The site on this DUF6673 domain-containing protein poses a problem of mixed chemistry. Its mostly helical surface sets leucine, valine and methionine among polar and charged side chains, so a nanobody must cover nonpolar patches without stranding groups that need water or a hydrogen-bond partner. All structures and binding outcomes here are computed predictions, and none comes from an experiment.

Target sequence: MQVNFDTLNFDATDADTLQKYLDAMQIVSEKANRLDKDAPQPKQYQYLCETVKTCFDDIFGAGTGEKICGANNSLRACTNALRELVEEYNHQMSEQKRANEALIAEMETGKAVDTE

Starting nanobody: QVQLQESGGGLVQPGGSLRLSCAASLFYVEFHNMYWVRQAPEKGLEWVSTINWIGDKPYYKDSVKGRFTVSRDNAKNTLYLQMNSLKPEDAAQYYCAKGKNILSISPPSLDDIDYRGQGTQVTVSS

In silico complex, binder last:
Amino acid sequence: MQVNFDTLNFDATDADTLQKYLDAMQIVSEKANRLDKDAPQPKQYQYLCETVKTCFDDIFGAGTGEKICGANNSLRACTNALRELVEEYNHQMSEQKRANEALIAEMETGKAVDTE
Amino acid sequence: QVQLQESGGGLVQPGGSLRLSCAASLFYVEFHNMYWVRQAPEKGLEWVSTINWIGDKPYYKDSVKGRFTVSRDNAKNTLYLQMNSLKPEDAAQYYCAKGKNILSISPPSLDDIDYRGQGTQVTVSS
């Protein structure tokens, strides 16, 4: 993986971290929608790379975007980093959903035992 | 200018299969939502499938779920639609289409489409 989530301490079940993530994703969406598609492609790539690097800076602190994506404007590196971030968020939400479902199943099993 | 070239259409019997391809030029498919849409004679444009820029979550019209599979090969800059168990109602001109927003995390929408190819014809007859 390009992004080391252990060193970033990304915990989407923490309220402050989740808020930073959701706010950053809203900004990515808004900036992507405002892309000047008539600009030359290198300018489009620069704009998108800056958008992704700012996303990481907003969640994890200044300099994080450059550290993860590199100092250059590689759209491939930046989009891979953003993909890994979204996949990690989805993974943590899925694990939280599984934990909730297991708790519910344990409560239902306890009720069935009680009625017998 | 953005170019999308569909191929792989043809005549097939009901229950048959076809694999559509869409070669893209002058943009990278891996960074966009990509769409398959179709149009039967005297009908409007119909959404069939979408693959998002992450590539791990395809979306399908309910009537094609389980029969059609959208995929892409980013190294070849090519979008695919595997169509199995074809029915007469699947007969149409099939178009691949490009979403206008790079890195979109919004749900797929036909309003996102800014360019489509010339299409390839799929005919299903007994």

Numbering is sequential along each chain and follows no antibody scheme. Each variant is made from the current lead and compared with it. The first lead is the starting nanobody, which has no reliably predicted position on the target.

## Variant 1: L103F

With L103F in CDR3, predicted binding is essentially unchanged. Phenylalanine offers more nonpolar surface than leucine, but neither design settles into a dependable complex, so no contacts can be assigned. The lead keeps leucine.

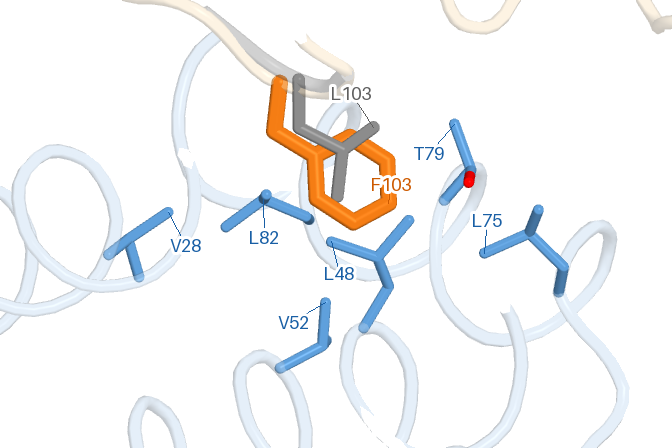
L103F near target V28, L48, V52, L75, T79 and L82, with the old side chain gray, the new one orange and target residues blue. Each close-up shows one of several predicted models, with close polar atoms joined by dashes; the text follows the consensus of the predictions, so the two can differ.

## Variant 2: I102P

I102P is predicted to be tolerated, with no clear gain. Proline restricts the CDR3 backbone, yet the binding mode stays uncertain and the mutation is not carried forward.

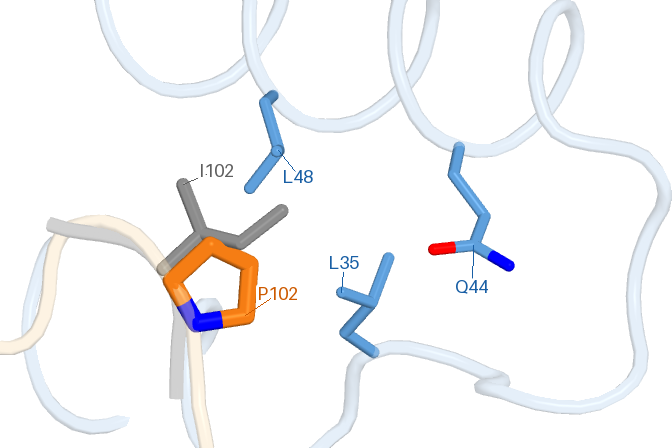
I102P with target L35, Q44 and L48.

## Variant 3: N101H

N101H leaves predicted binding about the same. An imidazole ring replaces an amide in CDR3, preserving the ability to form hydrogen bonds. There is still no trustworthy interface to inspect, and the starting design remains the current lead.

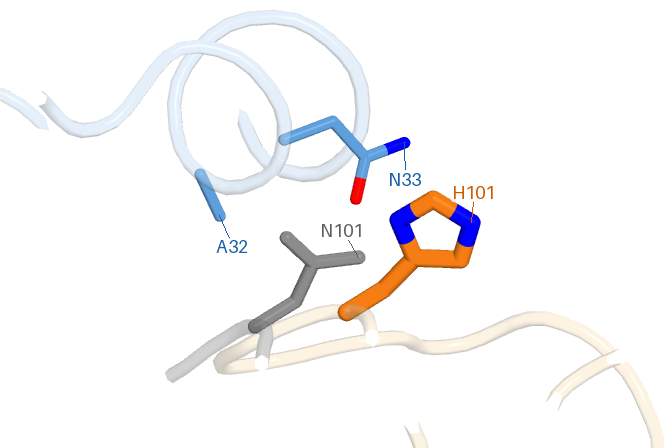
N101H beside target A32 and N33.

## Variant 4: I105P

I105P gives a poorer predicted binder and is set aside. Both designs are too uncertainly placed for contacts to explain this. Proline removes a backbone NH and shortens the reach of the side chain, either of which might be costly in this part of CDR3.

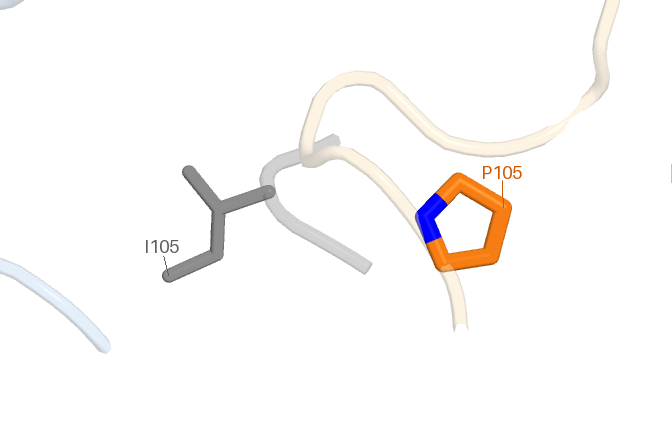
I105P with the old binder laid onto the new pose and no target residue close enough to draw.

## Variant 5: N101T

For N101T, predicted binding is effectively unchanged, and asparagine stays. Threonine is polar and branched close to the backbone, but like histidine at this CDR3 position it leaves the complex unresolved.

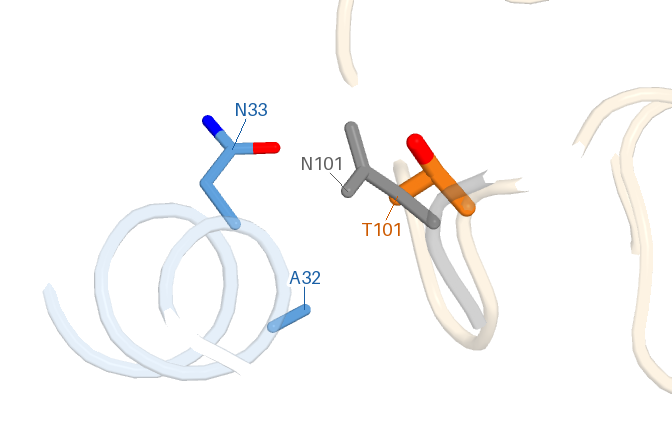
N101T beside target A32 and N33.

## Variant 6: V29F/I102P/I105F

V29F/I102P/I105F greatly improves predicted binding and becomes the current lead. The nanobody now has a well-defined place on the target. In CDR3, P102 rests against target L35 and L48. F105 lays its ring along target M25, V28 and S29, while its backbone hydrogen-bonds to target N33. F29, in CDR1, makes no consistent contact.

A stiffer loop and a broader nonpolar side chain may work together to seat CDR3. I102P alone makes no clear difference, however, and the other mutations are not tested singly, so the gain belongs to the combination.

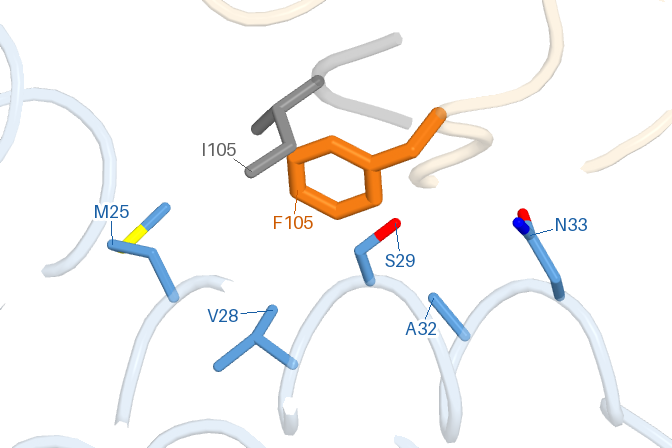
I105F with target M25, V28, S29, A32 and N33.

## Variant 7: F105E

Predicted binding is far weaker with F105E. The lead's ring covers target M25, V28 and S29, whereas the glutamate variant has no dependable placement. The likely cost is lost packing, together with a charge introduced beside a largely nonpolar patch. F105 is retained.

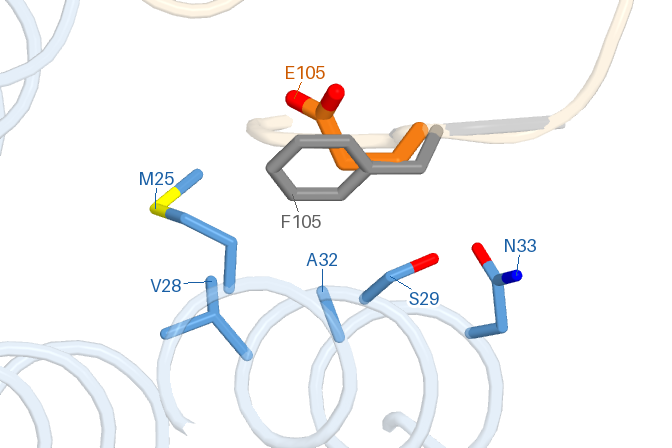
F105E laid onto the earlier design's pose, with target M25, V28, S29, A32 and N33.

## Variant 8: F31Y/F105Q/S106H

F31Y/F105Q/S106H is predicted to be severely damaging and is dropped. In the lead, F31 of CDR1 lies against target L75, R76 and T79, F105 covers the patch around target M25, and S106 of CDR3 only grazes target N33. The variant loses its defined binding mode. A polar residue at 105 is a plausible cause, given F105E, but the added hydroxyl at 31 and extra bulk at 106 may also contribute.

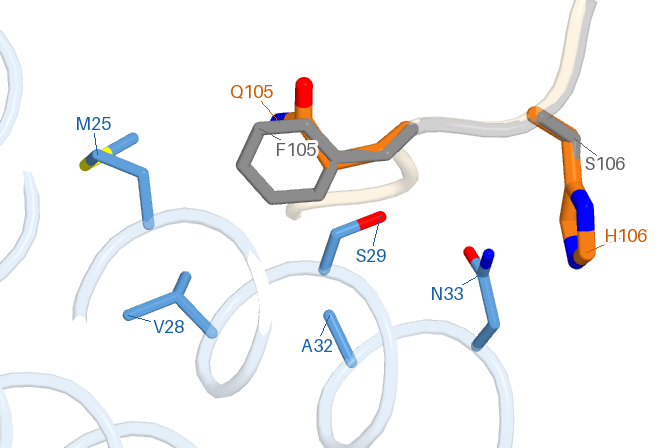
F105Q and S106H laid onto the earlier design's pose, with target M25, V28, S29, A32 and N33.

## Variant 9: L103F

On the current lead, L103F reduces predicted binding and is not kept. Leucine only brushes target A32, L48, L75 and T79, while phenylalanine presses against L48, T79 and L82. Elsewhere in CDR3, N101 gains hydrogen bonds to target N33 and K37, and F105 loses its packing with target V28 and S29. The larger ring seems to shift the loop, although this mix of gains and losses does not clearly explain the decline.

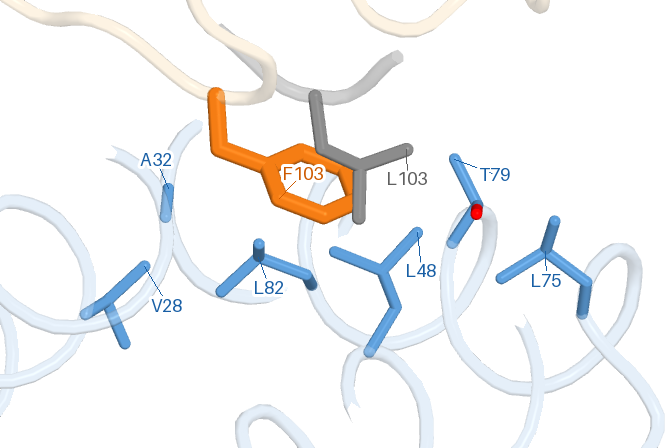
L103F among target V28, A32, L48, L75, T79 and L82.

## Variant 10: I54L

I54L yields a much poorer predicted binder. I54, in CDR2, sits against target V86, and with leucine the nanobody can no longer be placed reliably. These isomers differ in where they branch, which suggests that shape or backbone preference matters, though the contact alone does not account for so large an effect. Isoleucine stays.

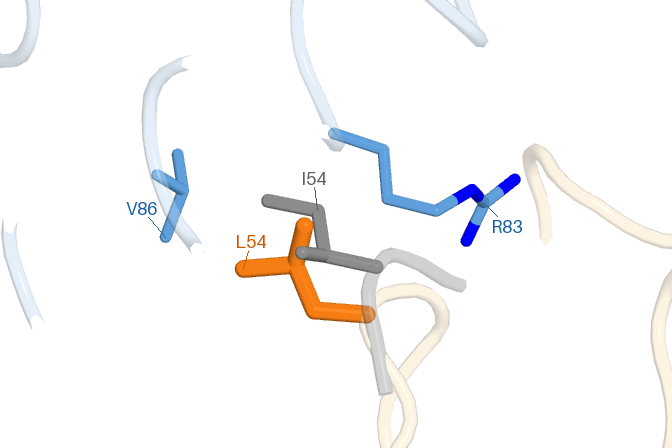
I54L near target R83 and V86.

## Variant 11: D56F

D56F sharply reduces predicted binding, so the lead stands. The CDR2 aspartate hydrogen-bonds to target N90, and the phenylalanine variant has no settled interface. The ring cannot make that bond, and it may be too bulky or too nonpolar for this spot.

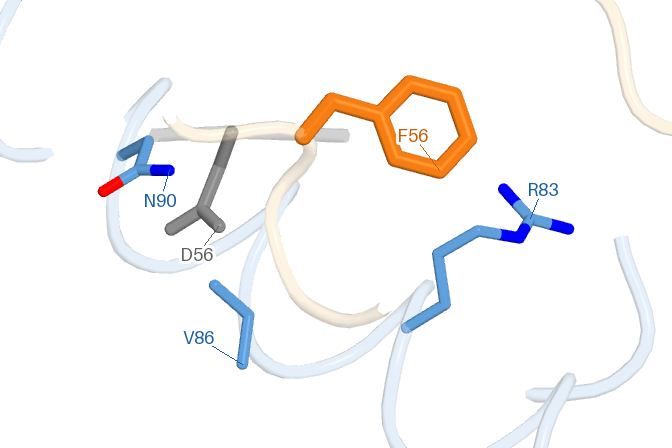
D56F laid onto the earlier design's pose, with target R83, V86 and N90.

## Variant 12: F31Y/D56Y/S106G

With F31Y/D56Y/S106G, predicted binding is much weaker, and none of the mutations is kept. They alter the ring facing target L75, R76 and T79, replace the aspartate bonded to target N90, and remove a side chain that skims target N33. No credible complex remains. The aromatic residue at 56 echoes D56F, but F31Y or a more flexible CDR3 could share the blame.

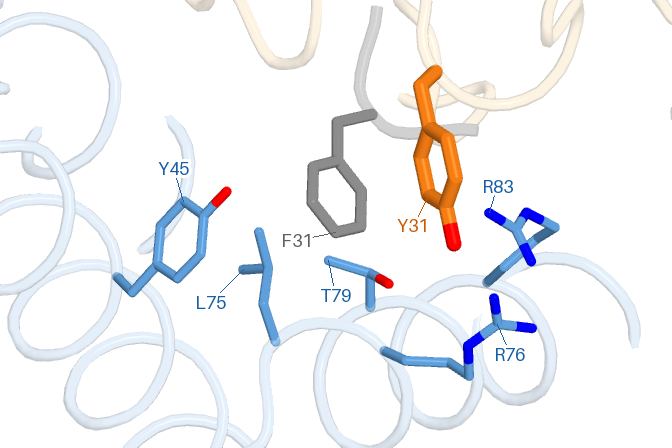
F31Y with target Y45, L75, R76, T79 and R83.

## Variant 13: F31I

F31I is predicted to be advantageous, and this variant becomes the current lead. Where phenylalanine meets target L75, R76 and T79, isoleucine keeps only T79, and the binder's nearby Y28 now lies against target L75. The smaller residue may let CDR1 settle more comfortably along the helix.

In CDR3, N101 gains hydrogen bonds to target N33 and K37, while F105 gives up target V28 and S29. The same exchange accompanies a decline in variant 9, so it cannot by itself explain the gain.

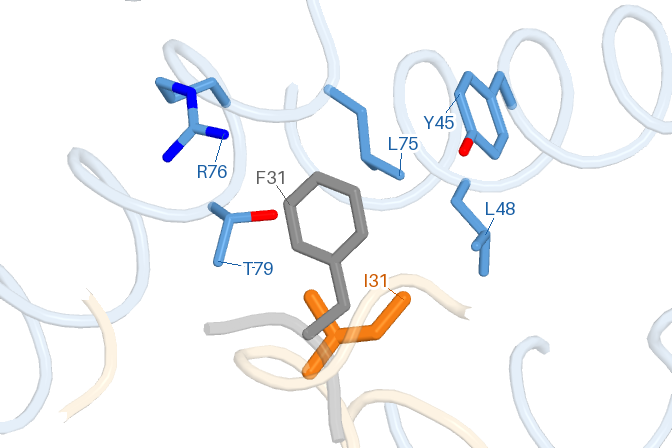
F31I with target Y45, L48, L75, R76 and T79.

## Variant 14: D56S

After D56S, predicted binding is about the same, and the lead keeps aspartate. The hydrogen bond to target N90 gives way to a glancing contact. That bond and the negative charge thus appear dispensable, which points to bulk or hydrophobicity as the likelier problem with D56F.

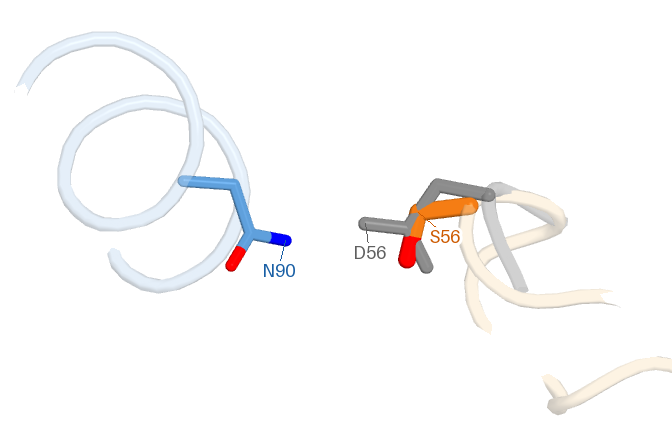
D56S beside target N90.

## Variant 15: L103F

Added to the lead carrying I31, L103F gives a better predicted binder and is carried forward. Leucine here leans on target L82. Phenylalanine keeps that contact and extends to L48, V52 and T79, apparently filling a mostly nonpolar recess, while the binder's P102 gains contact with target A32.

F31I is the only sequence difference from variant 9, where this mutation weakens predicted binding. Binder positions 31 and 103 both meet target T79, so phenylalanines at both may compete for space, whereas isoleucine at 31 may leave room for the ring.

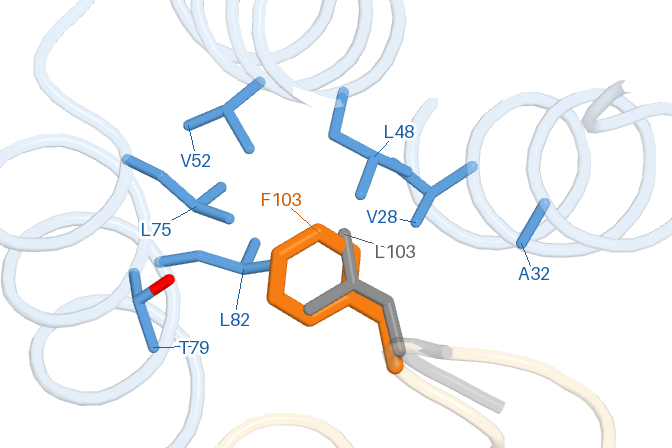
L103F among target V28, A32, L48, V52, L75, T79 and L82.

## Variant 16: W53N

W53N makes predicted binding far weaker and is not adopted. The CDR2 tryptophan spans target T79, L82 and R83, and with asparagine the binding mode becomes uncertain. A small amide probably cannot replace the broad indole surface across neighboring turns of the helix.

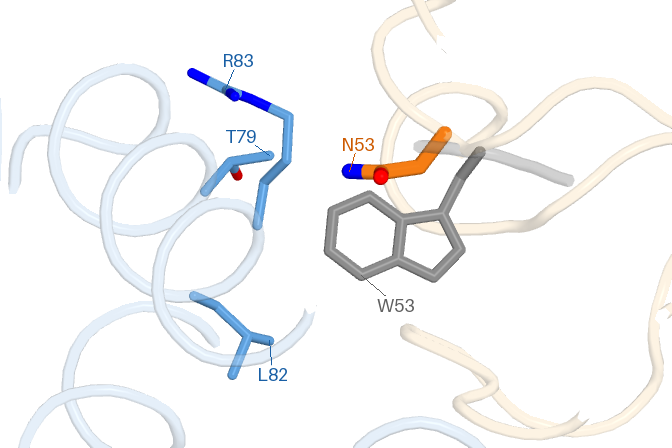
W53N with target T79, L82 and R83.

## The overall lead and what the target favors

The best design is variant 15, which carries V29F/F31I/I102P/L103F/I105F and is a far better predicted binder than the start.

Final nanobody: QVQLQESGGGLVQPGGSLRLSCAASLFYFEIHNMYWVRQAPEKGLEWVSTINWIGDKPYYKDSVKGRFTVSRDNAKNTLYLQMNSLKPEDAAQYYCAKGKNPFSFSPPSLDDIDYRGQGTQVTVSS

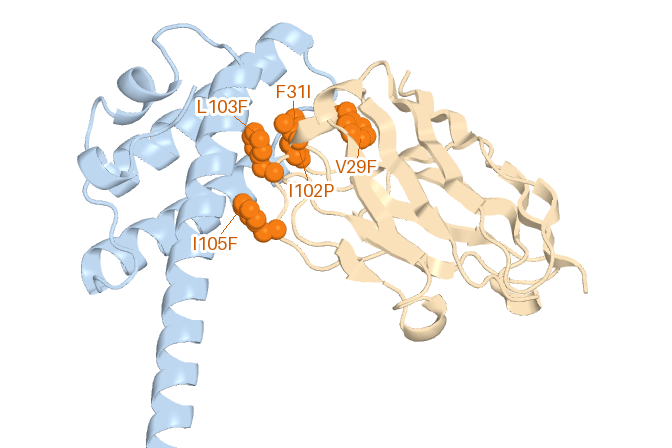
The whole final complex, with the target pale blue, the binder pale orange and side chains that differ from the start as orange spheres.

The predictions favor a nonpolar core in CDR3, with P102 against target A32, L35 and L48, F103 among target L48, V52, T79 and L82, and F105 now against target M25 and V86. Hydrogen bonds border this core, from the binder's K100 backbone to target K37 and from its N101 to target N33.

In CDR2, they favor the large aromatic W53 across target T79, L82 and R83, and the branched I54 against target R83, V86 and E87. In CDR1, Y28 covers target L75 while E30 and I31 meet target T79. Positions 31 and 103 are best chosen together, since phenylalanine at 103 improves predicted binding only alongside the smaller isoleucine at 31.

The changes predicted to be damaging are glutamate or proline at 105, a small polar residue at 53, even the conservative leucine at 54, and a bulky ring at 56, where a small polar side chain is enough.